The target is an ASCH domain-containing protein from Hyphomicrobiales. The site combines nonpolar loop residues, nearby arginines and lysines, and a patch where strands meet helices. An 87-residue minibinder faces it with a set of strands and their connecting loops.

Target sequence: MTDRPILFSAPMIRAILAGTKTQTRRIIKPQPDGISEGQIPSQLRIAVGDRLWVREAWHAARSLNSTRPRDIPTDADIEHAATARSYADIGLKGKLRPGMFMPRWASRLTLIVTDVRVERLQDISEADARAEGIVKVGRFYGLEDADWDCASTESAVDAYAALWETINGDGSWQANPWVAAYTFTVQLQSIDEAAAR

Starting binder sequence: MITLKKMEELLKEVGVEANSKEEEPEDPDEYYNFKINDFRQLVLVIKDGKVKLLFFQGPNAILLYKLPNKKVGKKIFKKLEKLIDEQ

A model of the two together, with the target as the first chain:
């Protein structure tokens, strides 16, 4: 059982917070060779029962703009970019800080891994595409509040394929790589608060 | 919209040698970032005197280029920022 960081973009964070995203797929690197159904390749570092602390884009105070991420005081006021709404706060809010450098104490979301599957990308089911955060609004499948043209009238899988290509680039869906599909439950608290109980 | 293909074209234009390999960035001493959109950003990282330029494309693709020093790195970063803004 291990605590590990996991990075999400703002639309993925909003899907997690909305409760529509309970599963995430990550390309396995390096790609495994000759694996069978049910095999977990040794390059996977995340296992069932692991706790993932979520990294996302954030802001600290403007006075801290020159302070490196590891030196930001753990009691500093911060704001997470995915849910930041007020332009009036821009005057006091510092620079946008990339999630890849977010310290553990600044994470507001903890994911508990409940299932790990290794599968080909294109084997995703309709149910799993919805678990990735795809919803149906009217006749369209897509991310609920994403401003993108990855919507589909056909299926959640088609919308997910379009989203995958938007994220990972042209041809990335057709490559049909081996992926790790992580299913998780969400705790709306830091991993340190989750441990303290 | 800046894609991986377009970013590699811009890198060639500013003389950056292709050497992408690393997937996970280190905790920096200093960094500069330029958010392009929700799934793409450009980041210059300085750690222990080493300078790296990252093009982040979602959680599954990070192109990383080693640069000779901070001065050159900041100059390249500014050039790329301007070129991206002109798109």
């Amino acid at each position: 059982m291990t605590d590990r960081p996991i990075l999400f973009s703002a639309p993925m964070i909003r899907a997690i917070l909305a409760g529509t995203k309970t599963q995430t797929r990550r390309i396995i690197k390096p790609q495994p060779d000759g694996i069978s159904e049910g095999q977990i390749p040794s390059q996977l570092r995340i296992a069932v029962g692991d706790r993932l602390w979520v990294r996302e884009a954030w802001h600290a105070a403007r006075s801290l703009n020159s302070t490196r991420p590891r030196d930001i005081p753990t009691d500093a006021d911060i704001e997470h970019a995915a849910t930041a709404r007020s332009y009036a706060d821009i005057g006091l809010k510092g620079k946008l800080r990339p999630g890849m450098f977010m310290p553990r104490w600044a994470s507001r979301l903890t994911l508990i891994v409940t299932d790990v599957r290794v599968e080909r990308l294109q084997d995703i089911s309709e149910a799993d595409a919805r678990a990735e955060g795809i919803v149906k609004v009217g006749r369209f499948y897509g991310l609920e509040d994403a401003d993108w043209d990855c919507a589909s009238t056909e299926s959640a899988v088609d919308a997910y394929a379009a989203l995958w290509e938007t994220i990972n680039g042209d041809g990335s869906w057709q490559a049909n790589p081996w992926v790790a599909a992580y299913t998780f439950t969400v705790q709306l608290q830091s991993i340190d608060e989750a441990a303290a109980r | 919209m800046i894609t991986l293909k377009k970013m590699e074209e811009l890198l060639k234009e500013v003389g950056v040698e292709a050497n992408s390999k690393e997937e996970e960035p280190e905790d920096p001493d200093e960094y500069y970032n330029f958010k392009i959109n929700d799934f793409r950003q450009l980041v210059l990282v300085i750690k222990d005197g080493k300078v790296k330029l990252l093009f982040f494309q979602g959680p599954n693709a990070i192109l990383l280029y080693k640069l000779p020093n901070k001065k050159v790195g900041k100059k390249i970063f500014k050039k790329l920022e301007k070129l991206i803004d002109e798109q």

At the start, binder Y31, V43, V45 and F56 lie across the target loop carrying P98, M100 and F101. Binder F39 rests against target S9, P11, T166 and I167, while binder D27 and D29 face the charges of target R68 and R70. Every structure and outcome here comes from computation, and none has been measured in an experiment. All changes are made to the binder.

What does N33→G + D38→M + N60→H do to the starting design?

Prediction: The modelled interaction gets much weaker. Binder N33 originally hydrogen-bonds to the backbone of target L96, D38 rests on target P11, and N60 hydrogen-bonds to target I27, K29 and N168. The variant cannot be placed reliably on the target, so its contacts are unknown, and the starting design stays.

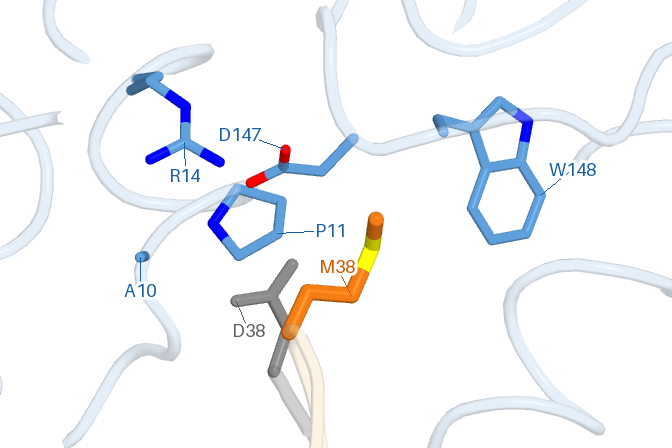
D38→M near target P11, R14 and W148, with the old side chain gray, the new one orange and target residues blue. Throughout, dashed lines are the polar contacts of just the one model drawn; the discussion ignores those that don't recur across predictions.

How does the starting design respond to F39→M + R40→S + N60→V?

Prediction: This set is expected to be very harmful and is dropped. It removes the binder ring lying on target P11 and I167, the arginine bonded to the backbone of target T166, and the polar side chain of binder N60. No dependable arrangement emerges to show which loss matters.

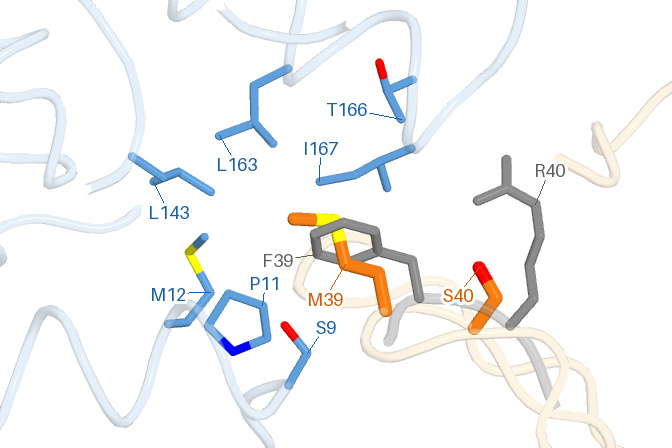
F39→M + R40→S beside target S9, P11, T166 and I167.

What follows from E26→R + K35→L + F56→N?

Prediction: The modelled interaction weakens, and the start remains the best design so far. Binder R26 sits near the like charge of target R55, although binder E24 gains a salt bridge there. Binder L35 still meets target L96, while N56 keeps target M100 but loses target L7. Charge repulsion and the missing ring are both plausible costs.

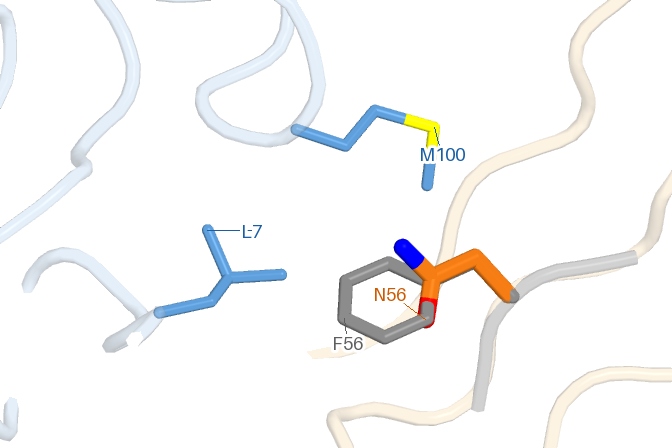
F56→N with target L7 and M100.

What is the effect of D27→E + R40→S + P59→Y?

Prediction: These changes are predicted to be helpful, and all are carried forward. Where binder P59 met only target R26, Y59 reaches target L7, F8, R26 and I167. Binder E27 stays against target R70, with a hydrogen bond to its backbone in place of the salt bridge, and S40 gives up the bond to target T166. The broad tyrosine ring is a likely contributor, though this round does not isolate it.

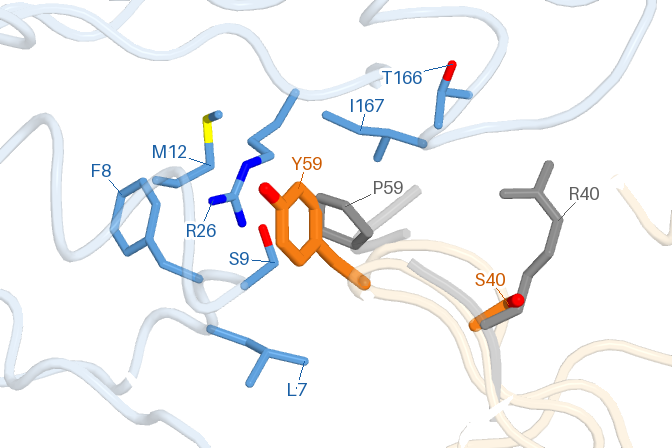
P59→Y + R40→S among target L7, F8, R26, T166 and I167.

Building on that design, what does E22→R + V45→T + Q57→R do?

Prediction: The modelled interaction becomes far weaker, so the set is discarded. Reversing the charge of binder E22 breaks its salt bridge to target K29, and T45 brings a polar group to the nonpolar target F101. Binder R57 gains a hydrogen bond to the backbone of target I167, but the binder shifts and its D29 parts from target R68.

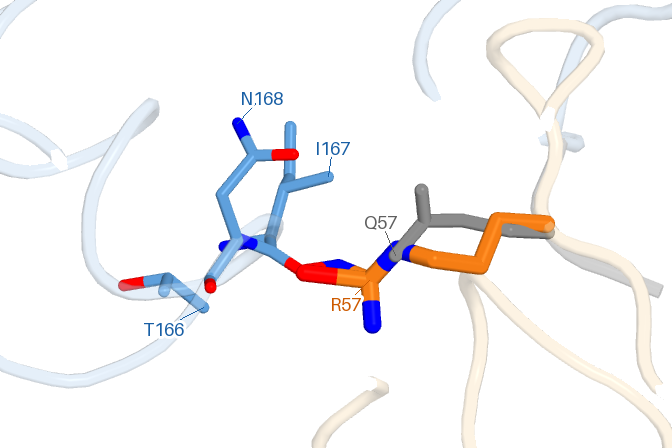
Q57→R near target T166, I167 and N168, with the old binder laid onto the new pose.

How does E22→R + P25→S + A61→Y fare?

Prediction: It is expected to be very harmful and is not kept. The salt bridge to target K29 disappears again, and binder S25 only grazes target M100 and F101, which the proline lay against. Binder Y61 makes fuller contact with target M100 than the alanine did, apparently too little to compensate.

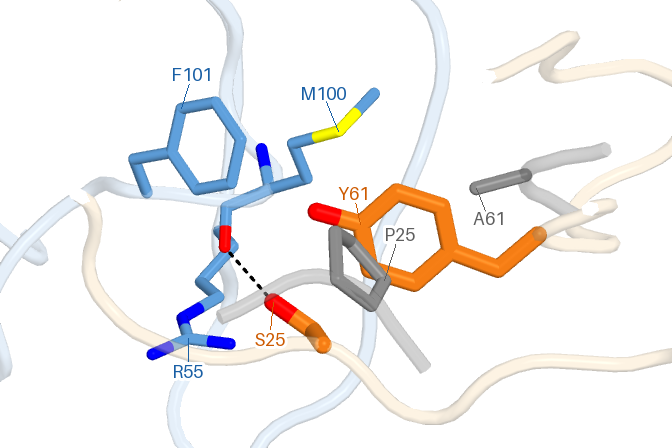
P25→S + A61→Y with target R55, M100 and F101.

What happens with P25→L + D38→V + V43→N?

Prediction: A much weaker modelled interaction leaves the best design so far unchanged. Beforehand, binder P25 and V43 both touch target F101, and D38 touches target P11. The variant has no trustworthy placement, so it is only an inference that a polar asparagine is a poor neighbor for the target's ring.

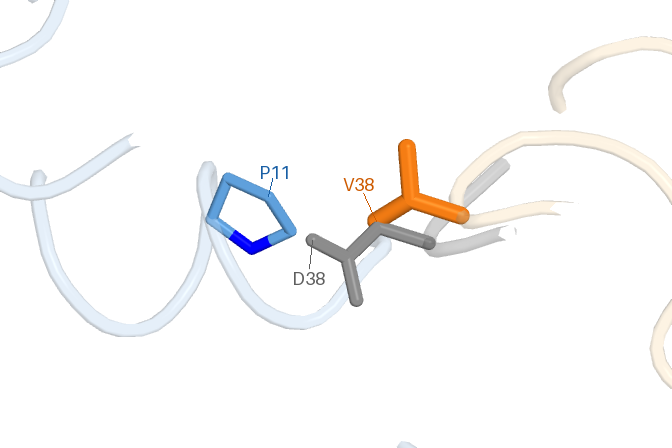
D38→V beside target P11.

What comes of Y31→W + Q57→S?

Prediction: The pair is predicted to be harmful and is set aside. Binder W31 keeps target P69, K95 and P98 and adds R97, but loses target F101. Binder S57, like the glutamine, only brushes the target. The binder moves and loses its salt bridges to target K29 and R68, perhaps to accommodate the larger ring.

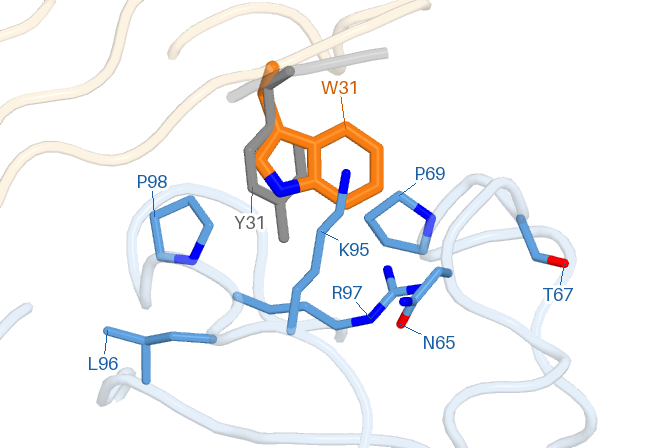
Y31→W among target P69, K95, R97 and P98.

How does the design take K35→S + G58→A + Y59→G?

Prediction: The modelled interaction weakens sharply, and none of these is retained. Binder S35 lets go of target L96, A58 loses the backbone hydrogen bond that glycine made with target I167, and G59 has no side chain to cover the patch around target F8 and R26. The binder also shifts. This fits a useful role for its Y59, but the three changes cannot be separated.

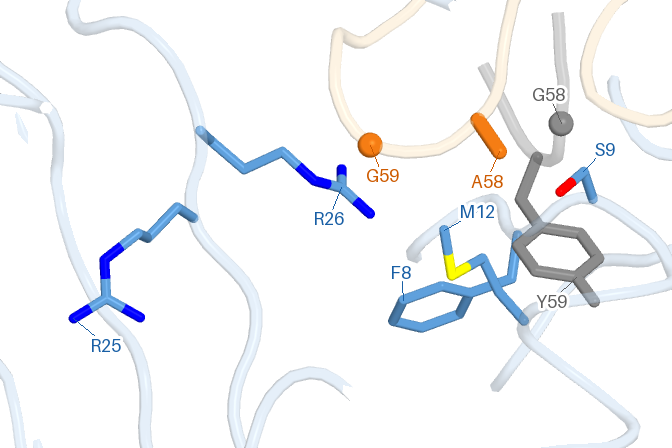
Y59→G + G58→A near target F8, S9 and R26, with the old binder laid onto the new pose.

What does N33→S + Q41→W bring?

Prediction: The modelled interaction gets stronger, making this the best design so far. Binder Q41 touched target P98, whereas W41 spreads over target A57, L96 and P98. Binder S33 stays on target P98 but loses the hydrogen bond to the backbone of target L96. The large indole plausibly buries more nonpolar surface, and the smaller serine may leave it room.

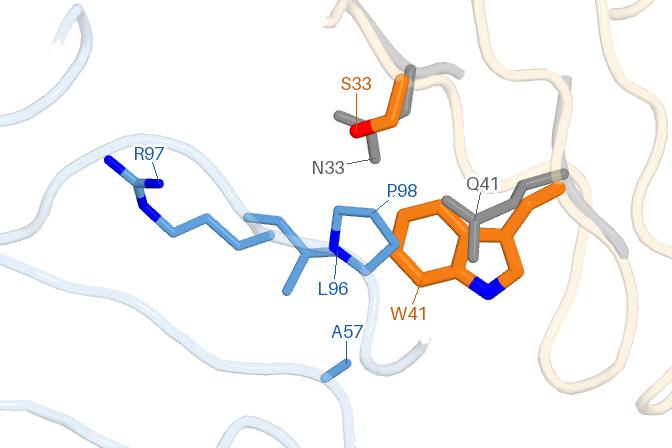
Q41→W + N33→S with target A57, L96, R97 and P98.

From there, where does E27→L + D29→Q + K35→S lead?

Prediction: The combination is expected to do great harm and is dropped. In the best design so far, binder E27 and D29 form salt bridges with target R70 and R68, and K35 lies on target L96. The variant finds no reliable position, and removing acids that face arginines is a reasonable suspect.

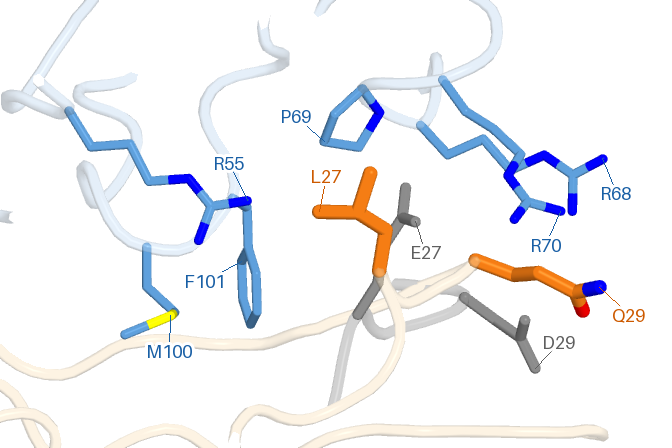
E27→L + D29→Q near target R68, P69 and R70.

What about E22→Y + P28→V + Y31→E?

Prediction: The modelled interaction is far weaker, and the set is rejected. Binder Y22 cannot keep the salt bridge to target K29, while V28 retains target F101 and adds P69. Binder E31 gains a salt bridge to target R97 but loses target F101. A new charge pair evidently need not make up for losses around it.

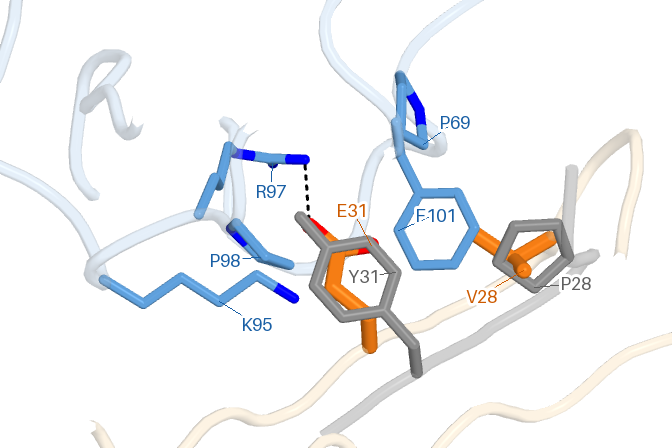
Y31→E + P28→V among target P69, R97, P98 and F101.

How does E26→I + Y31→A + F56→V turn out?

Prediction: It is predicted to be very harmful and is not adopted. Binder A31 makes a backbone hydrogen bond to target K95 but no longer covers target P69, P98 and F101. Binder V56 still meets target M100, and I26 remains marginal. The salt bridge to target K29 also goes, although the missing tyrosine ring is the most visible candidate cause.

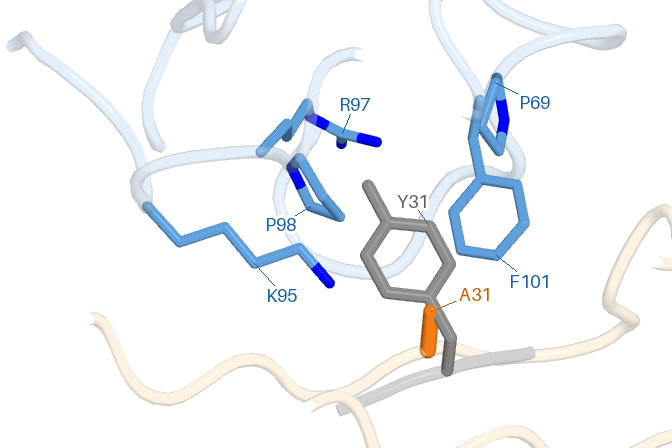
Y31→A with target P69, K95, P98 and F101.

What results from E22→P + Y31→H?

Prediction: The modelled interaction gets weaker, so binder E22 and Y31 stay. Binder H31 touches target P69, P98 and F101 just as the tyrosine did, while P22 loses the salt bridge to target K29. Keeping an aromatic ring may explain why the drop is smaller than in the rounds with glutamate or alanine there.

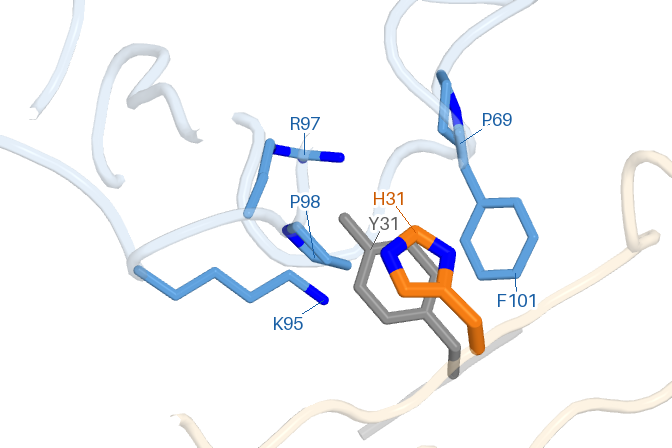
Y31→H beside target P69, P98 and F101.

What does F34→K + N37→S + K66→E do?

Prediction: The set is predicted to be helpful and is kept. None of these positions makes lasting contact with the target, before or after. Elsewhere, binder P25 gains target M100, W41 gains target R97, and F56 gains target P98. The effect may be indirect, since contacts at the changed positions do not explain it.

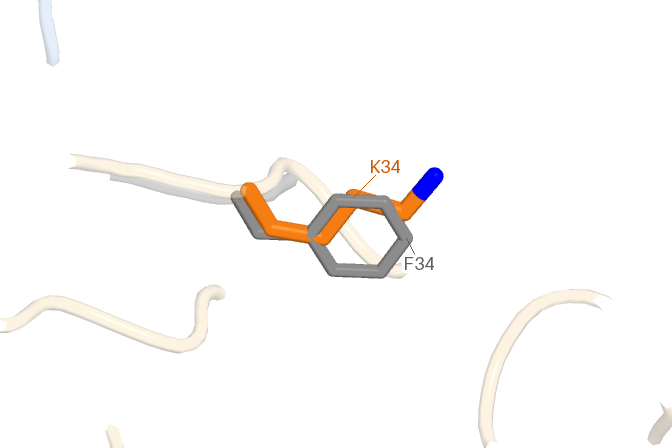
F34→K, with no target residue close enough to be drawn.

This design is the best overall, with a modelled interaction far stronger than at the start and a confidently predicted interface. It carries D27→E + N33→S + F34→K + N37→S + R40→S + Q41→W + P59→Y + K66→E.

Final binder sequence: MITLKKMEELLKEVGVEANSKEEEPEEPDEYYSKKISDFSWLVLVIKDGKVKLLFFQGYNAILLYELPNKKVGKKIFKKLEKLIDEQ

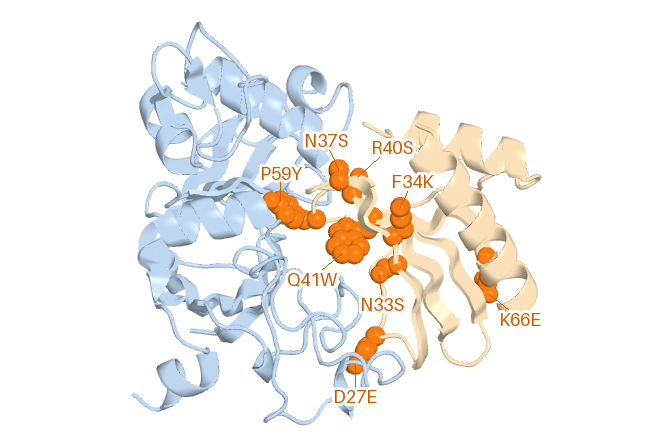
The whole final complex, with the target pale blue, the binder pale orange and side chains that differ from the start as orange spheres.

The predictions favor a binder that covers two regions of this target with aromatic side chains. Over the target loop from L96 to F101, they favor binder Y31, W41 and F56, supported by P25, P28, V43, V45 and the long side chain of K35. Over the patch around target F8, P11 and I167, they favor binder F39 and Y59, with G58 supplying a backbone hydrogen bond and a polar N60 alongside. At the edges, they favor acids at binder positions 22, 27 and 29, facing target K29, R70 and R68 respectively.

The changes to avoid are those that remove or reverse these acids, shrink the aromatic residues, replace binder Y31 even with another ring, or put polar groups against target F101. Because every round combines changes, each of these preferences is an inference from predicted contacts and outcomes.